The starting design is a 63-residue minibinder against coiled-coil-helix-coiled-coil-helix domain-containing protein 7 from Cimicoidea.

Target sequence: MANDSKLTRKERNLRAQLNNEENNPCYKEHVFSLNCLAQNNYNGEVCQNHFANYRTCRTFWHAVIRKRRNEGIEPHLPPLEERQTIKDNFLKKGAL

Starting binder sequence: MSEDELEDIEDMLEDMEFDVDLLLFRVSQSPKSETSNPIRTFLTRAKQAIREIIRRLREALSS

Modelled complex:
């Protein structure tokens, strides 16, 4: 990652806008939805399960972020390495 | 504006961005025309604007 102090404002804004796994805990689900469209002649009906999976993923991670902010736990978006554990604990308990 | 309200707005914008991506993928399969080319351009610009607003909201929420 380049030193941010040497980037233009446009370059910094573009990097912060990147939809990647670090910034989007649902990045893979987003990509799966788009890949489904590309593989199925852009017929959205075939891909509804992927779209629903993305939206469910977003609902879960928004709840996690809100809970962490309310509890004063930083970073509010869990680091990449903690995300699988958080999912696994939720699946075991049925609750955050 | 409260942090809960900012998070709700971010969530709505992320839903909008996803829908714009679905529209862009659908338009990309249409034959290029005087109608489809401007729609693709406007959707691309809309996505860029949505991403910038999300970035700014995340900065406001990261404290």
């Amino acid at each position: 990652m380049a030193n941010d102090s040497k980037l233009t404002r446009k370059e910094r804004n573009l990097r912060a806008q990147l939809n990647n796994e670090e910034n989007n805990p649902c990045y893979k689900e987003h990509v799966f939805s788009l890949n489904c469209l590309a593989q199925n002649n852009y017929n959205g009906e075939v891909c509804q399960n992927h779209f629903a999976n993305y939206r469910t993923c977003r609902t879960f991670w928004h709840a996690v972020i809100r809970k962490r902010r309310n509890e004063g736990i930083e970073p509010h978006l869990p680091p990449l390495e903690e995300r699988q554990t958080i999912k696994d604990n939720f699946l075991k308990k049925g609750a955050l | 504006m409260s942090e809960d309200e900012l998070e709700d707005i971010e969530d709505m914008l992320e839903d909008m961005e996803f829908d714009v991506d679905l529209l862009l993928f659908r338009v990309s399969q249409s034959p290029k025309s005087e109608t489809s080319n401007p729609i693709r351009t406007f959707l691309t610009r809309a996505k860029q604007a949505i991403r910038e607003i999300i970035r700014r909201l995340r900065e406001a929420l990261s404290s």

The binder's first helix makes most of the contacts. Its acidic early turns form salt bridges with target Arg58, Arg66 and Arg69, and binder Asp19 pairs with target Arg55. Binder Phe18, Leu22 and Phe25 cover a largely nonpolar stretch that includes target Leu34, Leu37, Tyr42, Phe51 and Tyr54. The second helix reaches target Gln17 through two arginines.

All structures and binding effects described here come from computation, not experiment. Each variant is built on and compared with the baseline, the best design up to that point.

## Variant 1: R55Y

Binder Arg55, on the second helix, rests against target Gln17. Replacing it with tyrosine is predicted to be neutral, and the baseline stands. The ring only grazes target Glu11, Asn13 and Gln17, suggesting that neither side chain contributes much at this edge.

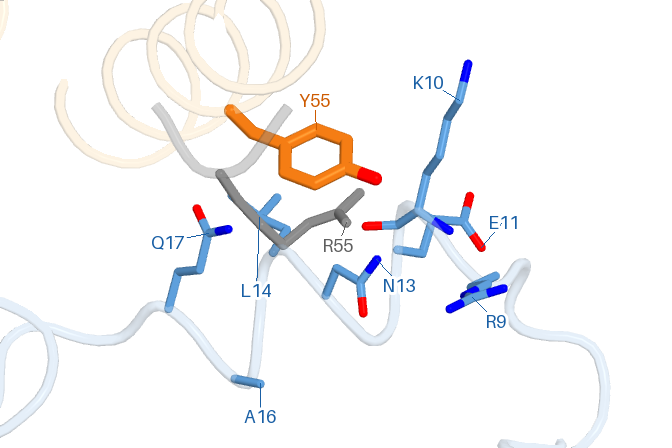
R55Y near target Glu11, Asn13 and Gln17, with the old side chain in gray, the new one in orange and target residues in blue. Only one of the repeated predictions is pictured each time, with dashes for its possible hydrogen bonds; the text follows the consensus of the predictions, so the two can differ.

## Variant 2: E14Q

Binder Glu14 forms a salt bridge with target Arg58 and a hydrogen bond with His62. The glutamine variant outperforms in silico and becomes the baseline.

Gln14 hydrogen-bonds to target Arg58 and the Asn23 backbone, and lies against Asn24. An amide can donate as well as accept hydrogen bonds, which may suit this spot. The binder also shifts, its Glu7 gaining target His76 and losing a salt bridge to Arg66, so the benefit may not be purely local.

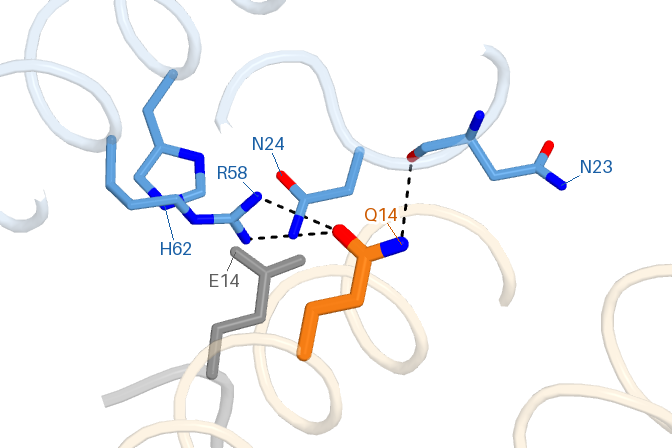
E14Q with target Asn23, Asn24, Arg58 and His62.

## Variant 3: Q29A

Binder Gln29 lies against target Tyr42 and hydrogen-bonds to the backbone of Asn41 and Tyr42. With alanine here, the design is about as likely to bind, by the model, and the baseline is unchanged. Ala29 still touches Tyr42, so the lost hydrogen bonds appear dispensable.

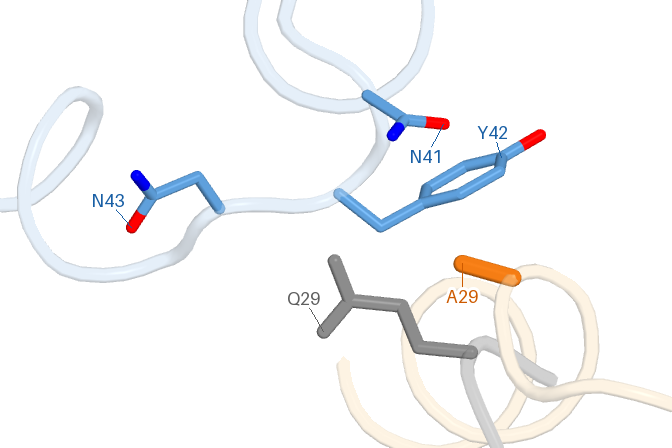
Q29A beside target Asn41, Tyr42 and Asn43.

## Variant 4: R26M

Binder Arg26 makes only glancing contact with target Gln48 and Phe51. Methionine is predicted to be beneficial and is carried forward. It settles against target Leu37 and Tyr42, where a flexible, nonpolar chain is probably a better match than a charged one.

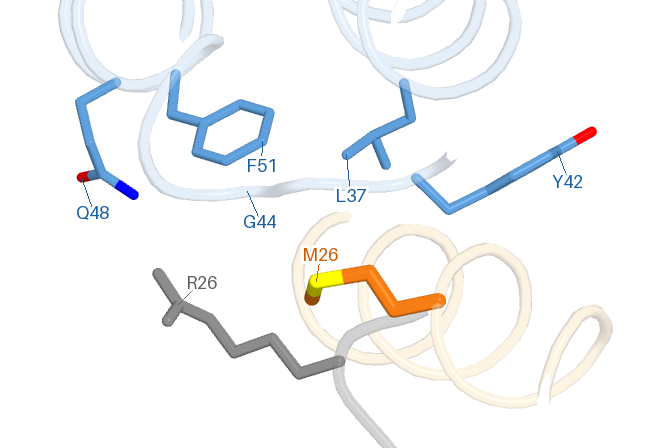
R26M among target Leu37, Tyr42, Gln48 and Phe51.

## Variant 5: E17W+R51K+E59R

Binder Glu17, Arg51 and Glu59 brush target Asn19, Leu18 and Gln17, respectively. Substituted together, they give a design that underperforms in silico and is set aside.

Trp17 lies against target Leu18 and Asn19, Lys51 remains marginal, and Arg59 has no stable partner. The binder shifts, and its Asp11 loses a hydrogen bond to target His62. Repositioning may outweigh the added contact, but no single substitution can be blamed.

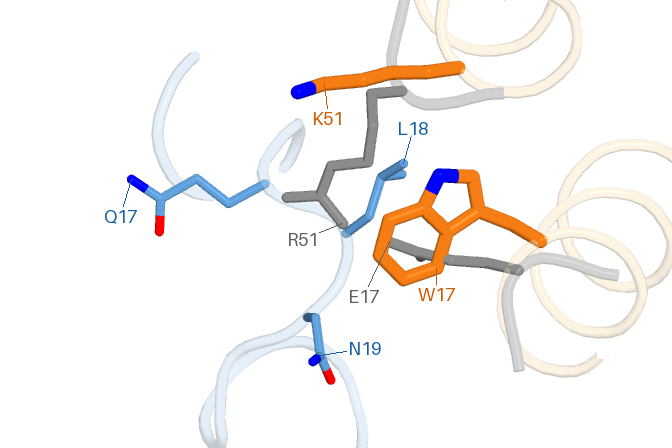
E17W and R51K near target Gln17, Leu18 and Asn19.

## Variant 6: Q29F

In the present baseline, binder Gln29 simply rests on target Tyr42. Phenylalanine makes the design less likely to bind, by the model, and is not kept. Phe29 retains that contact and adds a backbone hydrogen bond, but binder Met26 loses target Leu37. Since alanine was tolerated, the ring's bulk may be disturbing nearby packing.

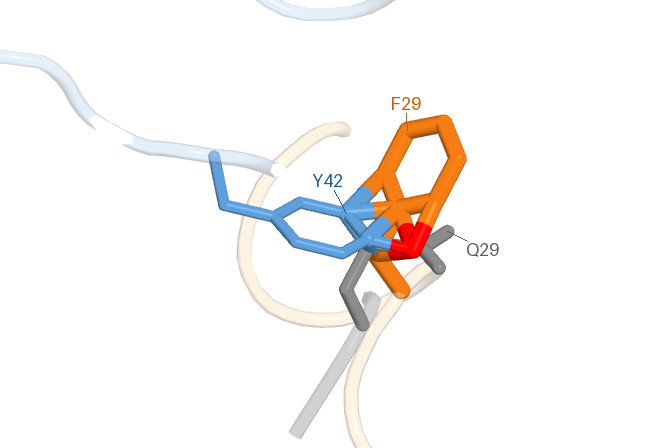
Q29F next to target Tyr42.

## Variant 7: M26H

Binder Met26 sits against target Leu37 and Tyr42. A histidine in its place is predicted to be deleterious, so methionine stays. His26 scarcely reaches Tyr42 and misses Leu37. Like the original arginine, it is polar, which supports the inference that this site prefers a nonpolar chain.

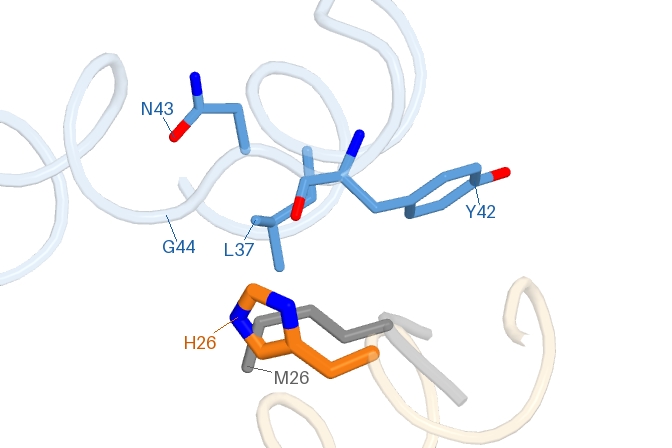
M26H with target Leu37 and Tyr42.

## Variant 8: E17N+F18D+S28N

Binder Phe18 nestles among target His30, Ser33, Phe51 and Tyr54, whereas binder Glu17 just grazes target Asn19 and binder Ser28 has no stable contact. The variant underperforms badly in silico and is discarded.

The model cannot place it on the target with confidence, so no new contacts can be described. Putting a small, charged group into an aromatic site makes F18D the likeliest cause, although it is not tested alone.

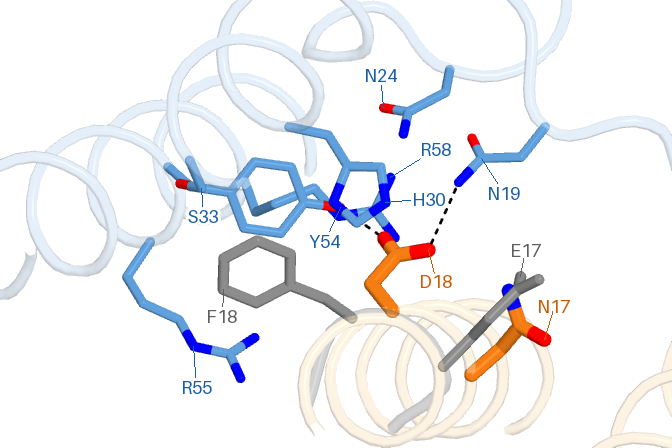
F18D and E17N with target Asn19, His30, Ser33 and Tyr54.

## Variant 9: D19N

Binder Asp19 forms a salt bridge with target Arg55. Asparagine, similar in shape but uncharged, is predicted to be deleterious and is not adopted. Asn19 finds no lasting partner, suggesting that the charge is what holds aspartate to this arginine.

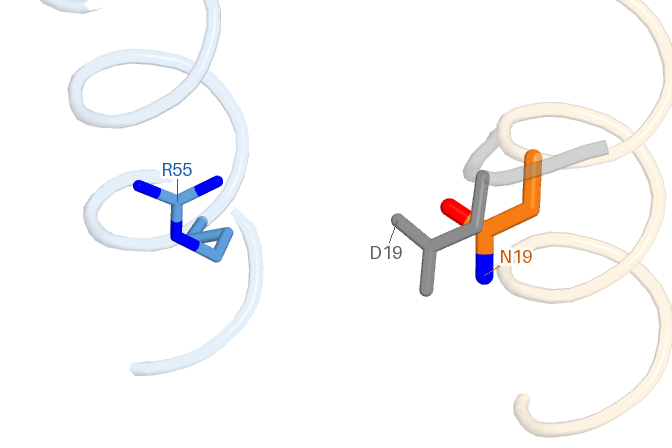
D19N opposite target Arg55.

## Variant 10: D11W

Binder Asp11 makes a salt bridge and a backbone hydrogen bond with target Arg58, and both touches and hydrogen-bonds to His62. The tryptophan variant is more likely to bind, by the model, and becomes the baseline.

Trp11 fits against target Pro25, Arg58, Trp61, His62 and Ile65, and hydrogen-bonds to the Arg58 backbone. Binder Asp8 now engages target His62. The large indole probably buries enough nonpolar surface to more than repay the lost salt bridge.

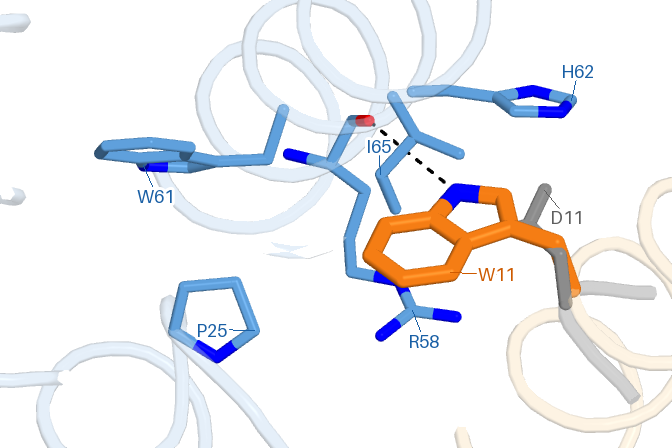
D11W among target Pro25, Arg58, Trp61, His62 and Ile65.

## Variant 11: F25L+S28M

Binder Phe25 covers target Leu34, Leu37 and Tyr42, while binder Ser28 has no stable contact. The pair of substitutions is predicted to be beneficial, and both are retained. Leu25 keeps Leu37 and Tyr42 but loses Leu34, and Met28 has no steady partner. These contacts do not explain the gain, though both new residues favor helices and might steady the binder.

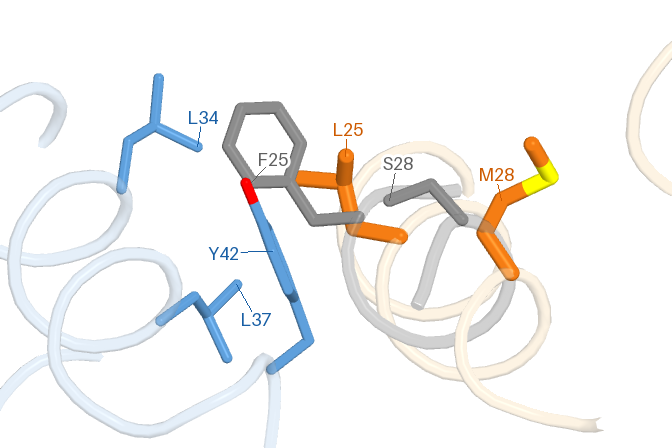
F25L and S28M with target Leu34, Leu37 and Tyr42.

## Variant 12: D8H+Q14S+D19A

Binder Asp8 hydrogen-bonds to target His62 and pairs with Arg69. Binder Gln14 touches target Leu18 and hydrogen-bonds to Arg58, and binder Asp19 pairs with target Arg55. Changing all three leaves the design far less likely to bind, by the model, and the baseline holds.

His8 and Ser14 make only faint contacts, and Ala19 makes no stable one. Losing several polar links at once is the probable cause, though their shares cannot be separated.

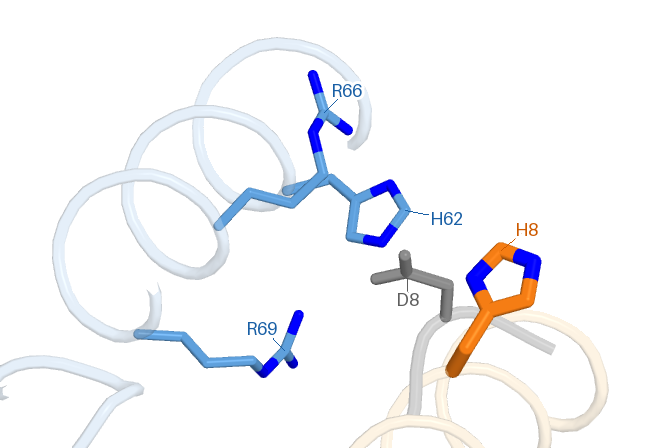
D8H near target His62, Arg66 and Arg69.

## Variant 13: S62Y

Binder Ser62, near the end of the second helix, has no steady contact with the target. Tyrosine performs about equally in silico and is not taken up. It finds no partner either, so the position seems to lie outside the working interface.

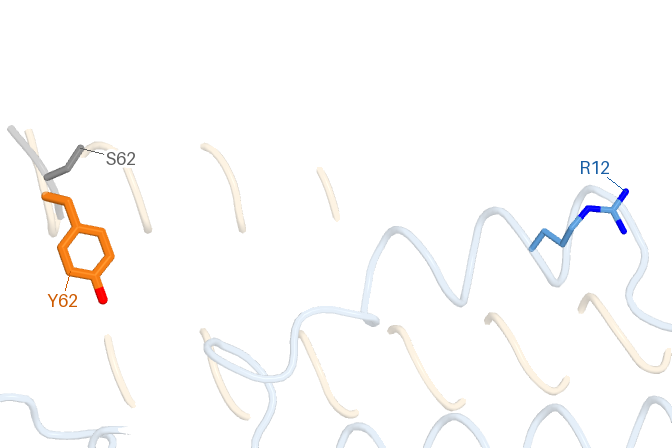
S62Y with target Arg12.

## Variant 14: D8N+E59R

Binder Asp8 links target His62 and Arg69, while binder Glu59 skims target Arg9. The combination is predicted to be neutral, leaving the baseline in place. Asn8 hydrogen-bonds to both His62 and Arg69, and Arg59 has no stable contact. Hydrogen bonding may therefore be enough at position 8, even without the charge.

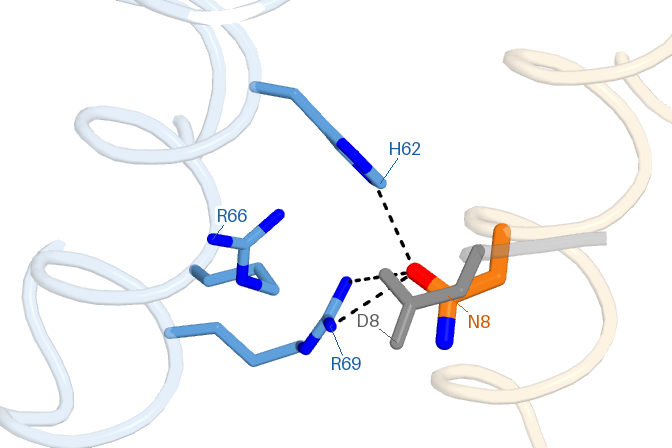
D8N with target His62, Arg66 and Arg69.

## Variant 15: D19W

Binder Asp19, the partner of target Arg55, is now replaced by tryptophan. This variant underperforms in silico and is dropped. Trp19 reaches target Phe51, but that packing apparently fails to compensate for the salt bridge.

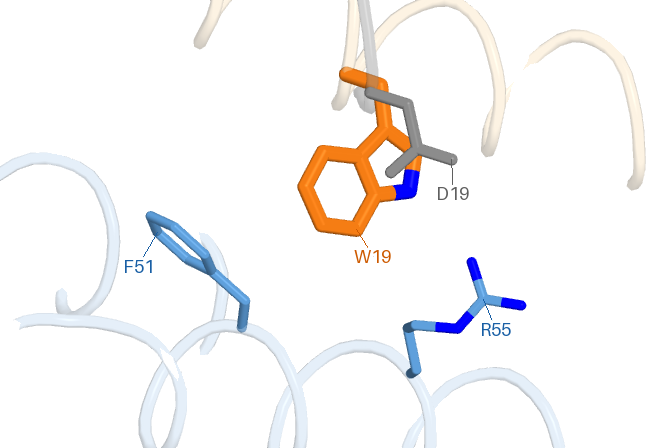
D19W beside target Phe51 and Arg55.

## Variant 16: L22I+Q29A+S62A

Binder Leu22 touches target Phe51, binder Gln29 touches target Tyr42, and binder Ser62 has no stable contact. Together the substitutions outperform the baseline in silico, and all three are carried forward.

Ile22 contacts target Leu37 as well as Phe51, Ala29 keeps Tyr42, and Ala62 remains unengaged. Q29A alone was neutral on an earlier baseline, so the branched isoleucine's fit is a plausible explanation, but an unproven one.

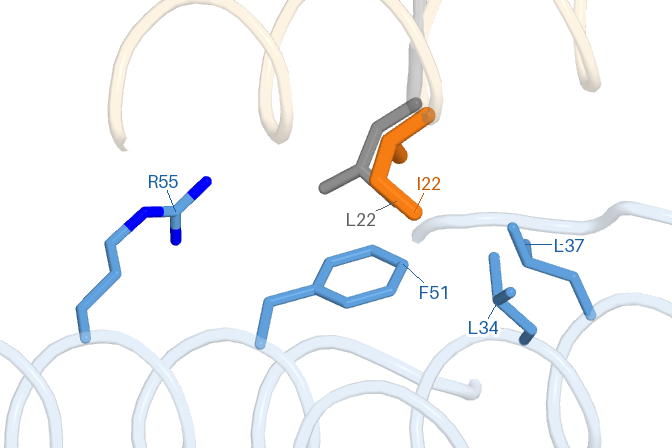
L22I among target Leu34, Leu37, Phe51 and Arg55.

## Variant 17: D19Y+K47L

Binder Asp19 still pairs with target Arg55, and binder Lys47 has no lasting contact. The double substitution is predicted to be neutral and is not retained.

Tyr19 only brushes Arg55, and Leu47 has no steady partner. Elsewhere, binder Met26 gains target Tyr42, and the second helix adds hydrogen bonds to target Asn13 and Gln17. These may offset the missing salt bridge, which thus seems useful but not indispensable.

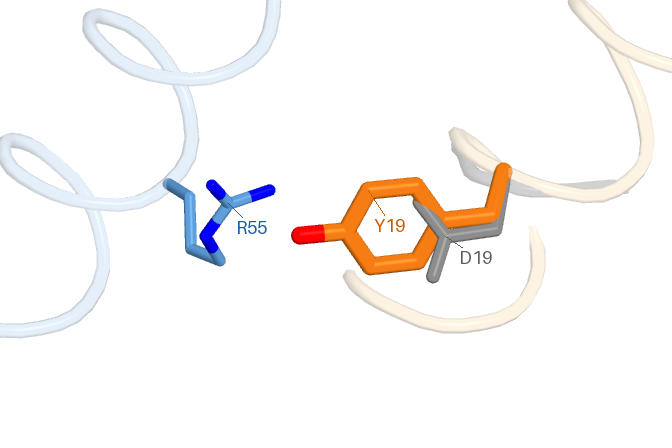
D19Y opposite target Arg55.

## Variant 18: D8G

Binder Asp8 contacts target His62 and Arg69. With glycine, the design is less likely to bind, by the model, so aspartate stays. Gly8 holds neither partner, whereas the tolerated asparagine held both. Losing those links is a likely cause, and glycine may also loosen the helix.

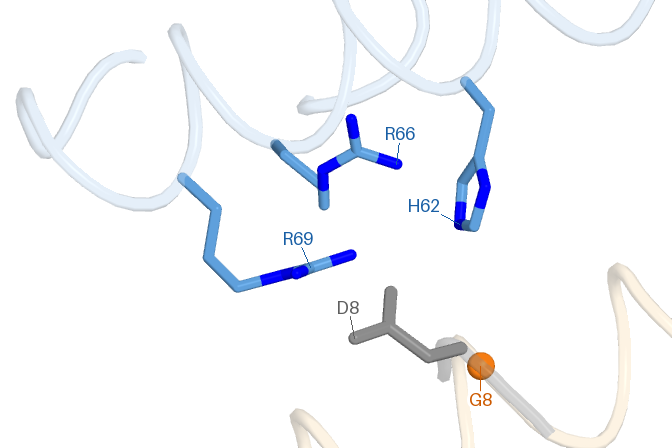
D8G near target His62, Arg66 and Arg69.

## Variant 19: E7S+W11H

Binder Glu7 pairs with target Arg69 and hydrogen-bonds to His76, while binder Trp11 fills the site around target Trp61. The two substitutions are predicted to be strongly deleterious and are rejected.

Ser7 hardly reaches Arg69. His11 keeps target His62 and a backbone hydrogen bond to Arg58, but loses Pro25, Trp61 and Ile65. Both smaller side chains give up contacts, and either or both could account for the decline.

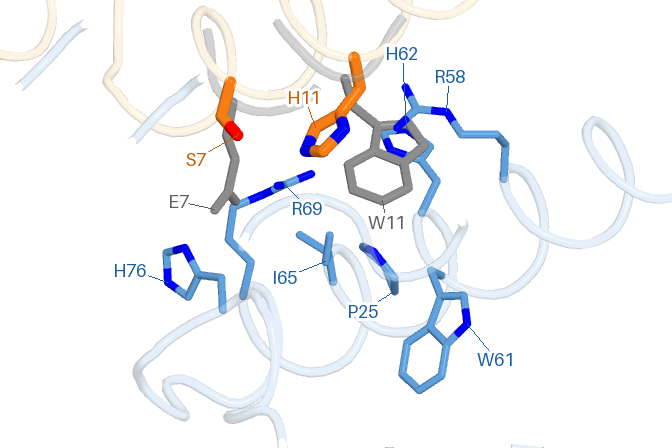
W11H and E7S with target Pro25, Arg58, Trp61, His62, Ile65, Arg69 and His76.

## The final design and the target's preferences

The best design is variant 16, carrying D11W+E14Q+L22I+F25L+R26M+S28M+Q29A+S62A. It far outperforms the start in silico, and its interface is predicted with confidence.

Final binder sequence: MSEDELEDIEWMLQDMEFDVDILLLMVMASPKSETSNPIRTFLTRAKQAIREIIRRLREALAS

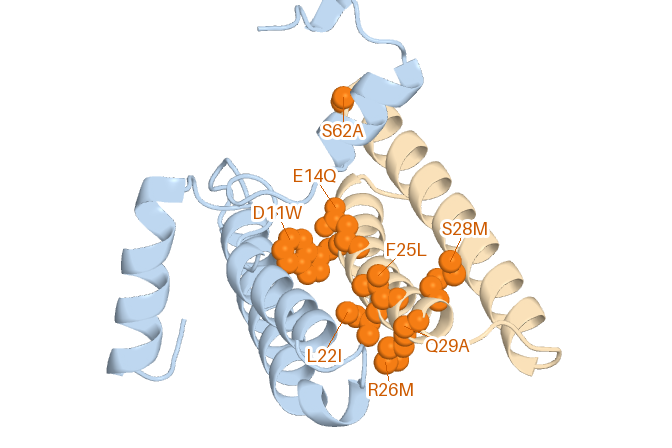
The final complex, with the target in pale blue, the binder in pale orange and side chains that differ from the start as orange spheres.

The predictions favor an interface carried by the first helix, with a large aromatic at binder position 11 against target Pro25, Trp61 and Ile65. They also support keeping binder Phe18 against target His30, Ser33 and Tyr54. Further along, moderate nonpolar side chains at 22 and 25 suit target Leu37, Phe51 and Tyr42, and alanine suffices at 29. Methionine is preferred at 26, although it has no steady contact in the final model.

Around these, the modelled interface pairs acids at binder positions 4 and 7 with target Arg69, at 15 with Arg58, and at 19 with Arg55. Position 8 appears to need a hydrogen-bonding side chain that reaches target His62 and Arg69, and glutamine is favored over glutamate at 14.

The predictions argue against shrinking the aromatic anchors, placing polar residues at 26 or a bulky ring at 29, and removing polar links without compensation. Substitutions on the second helix show no clear predicted benefit of their own.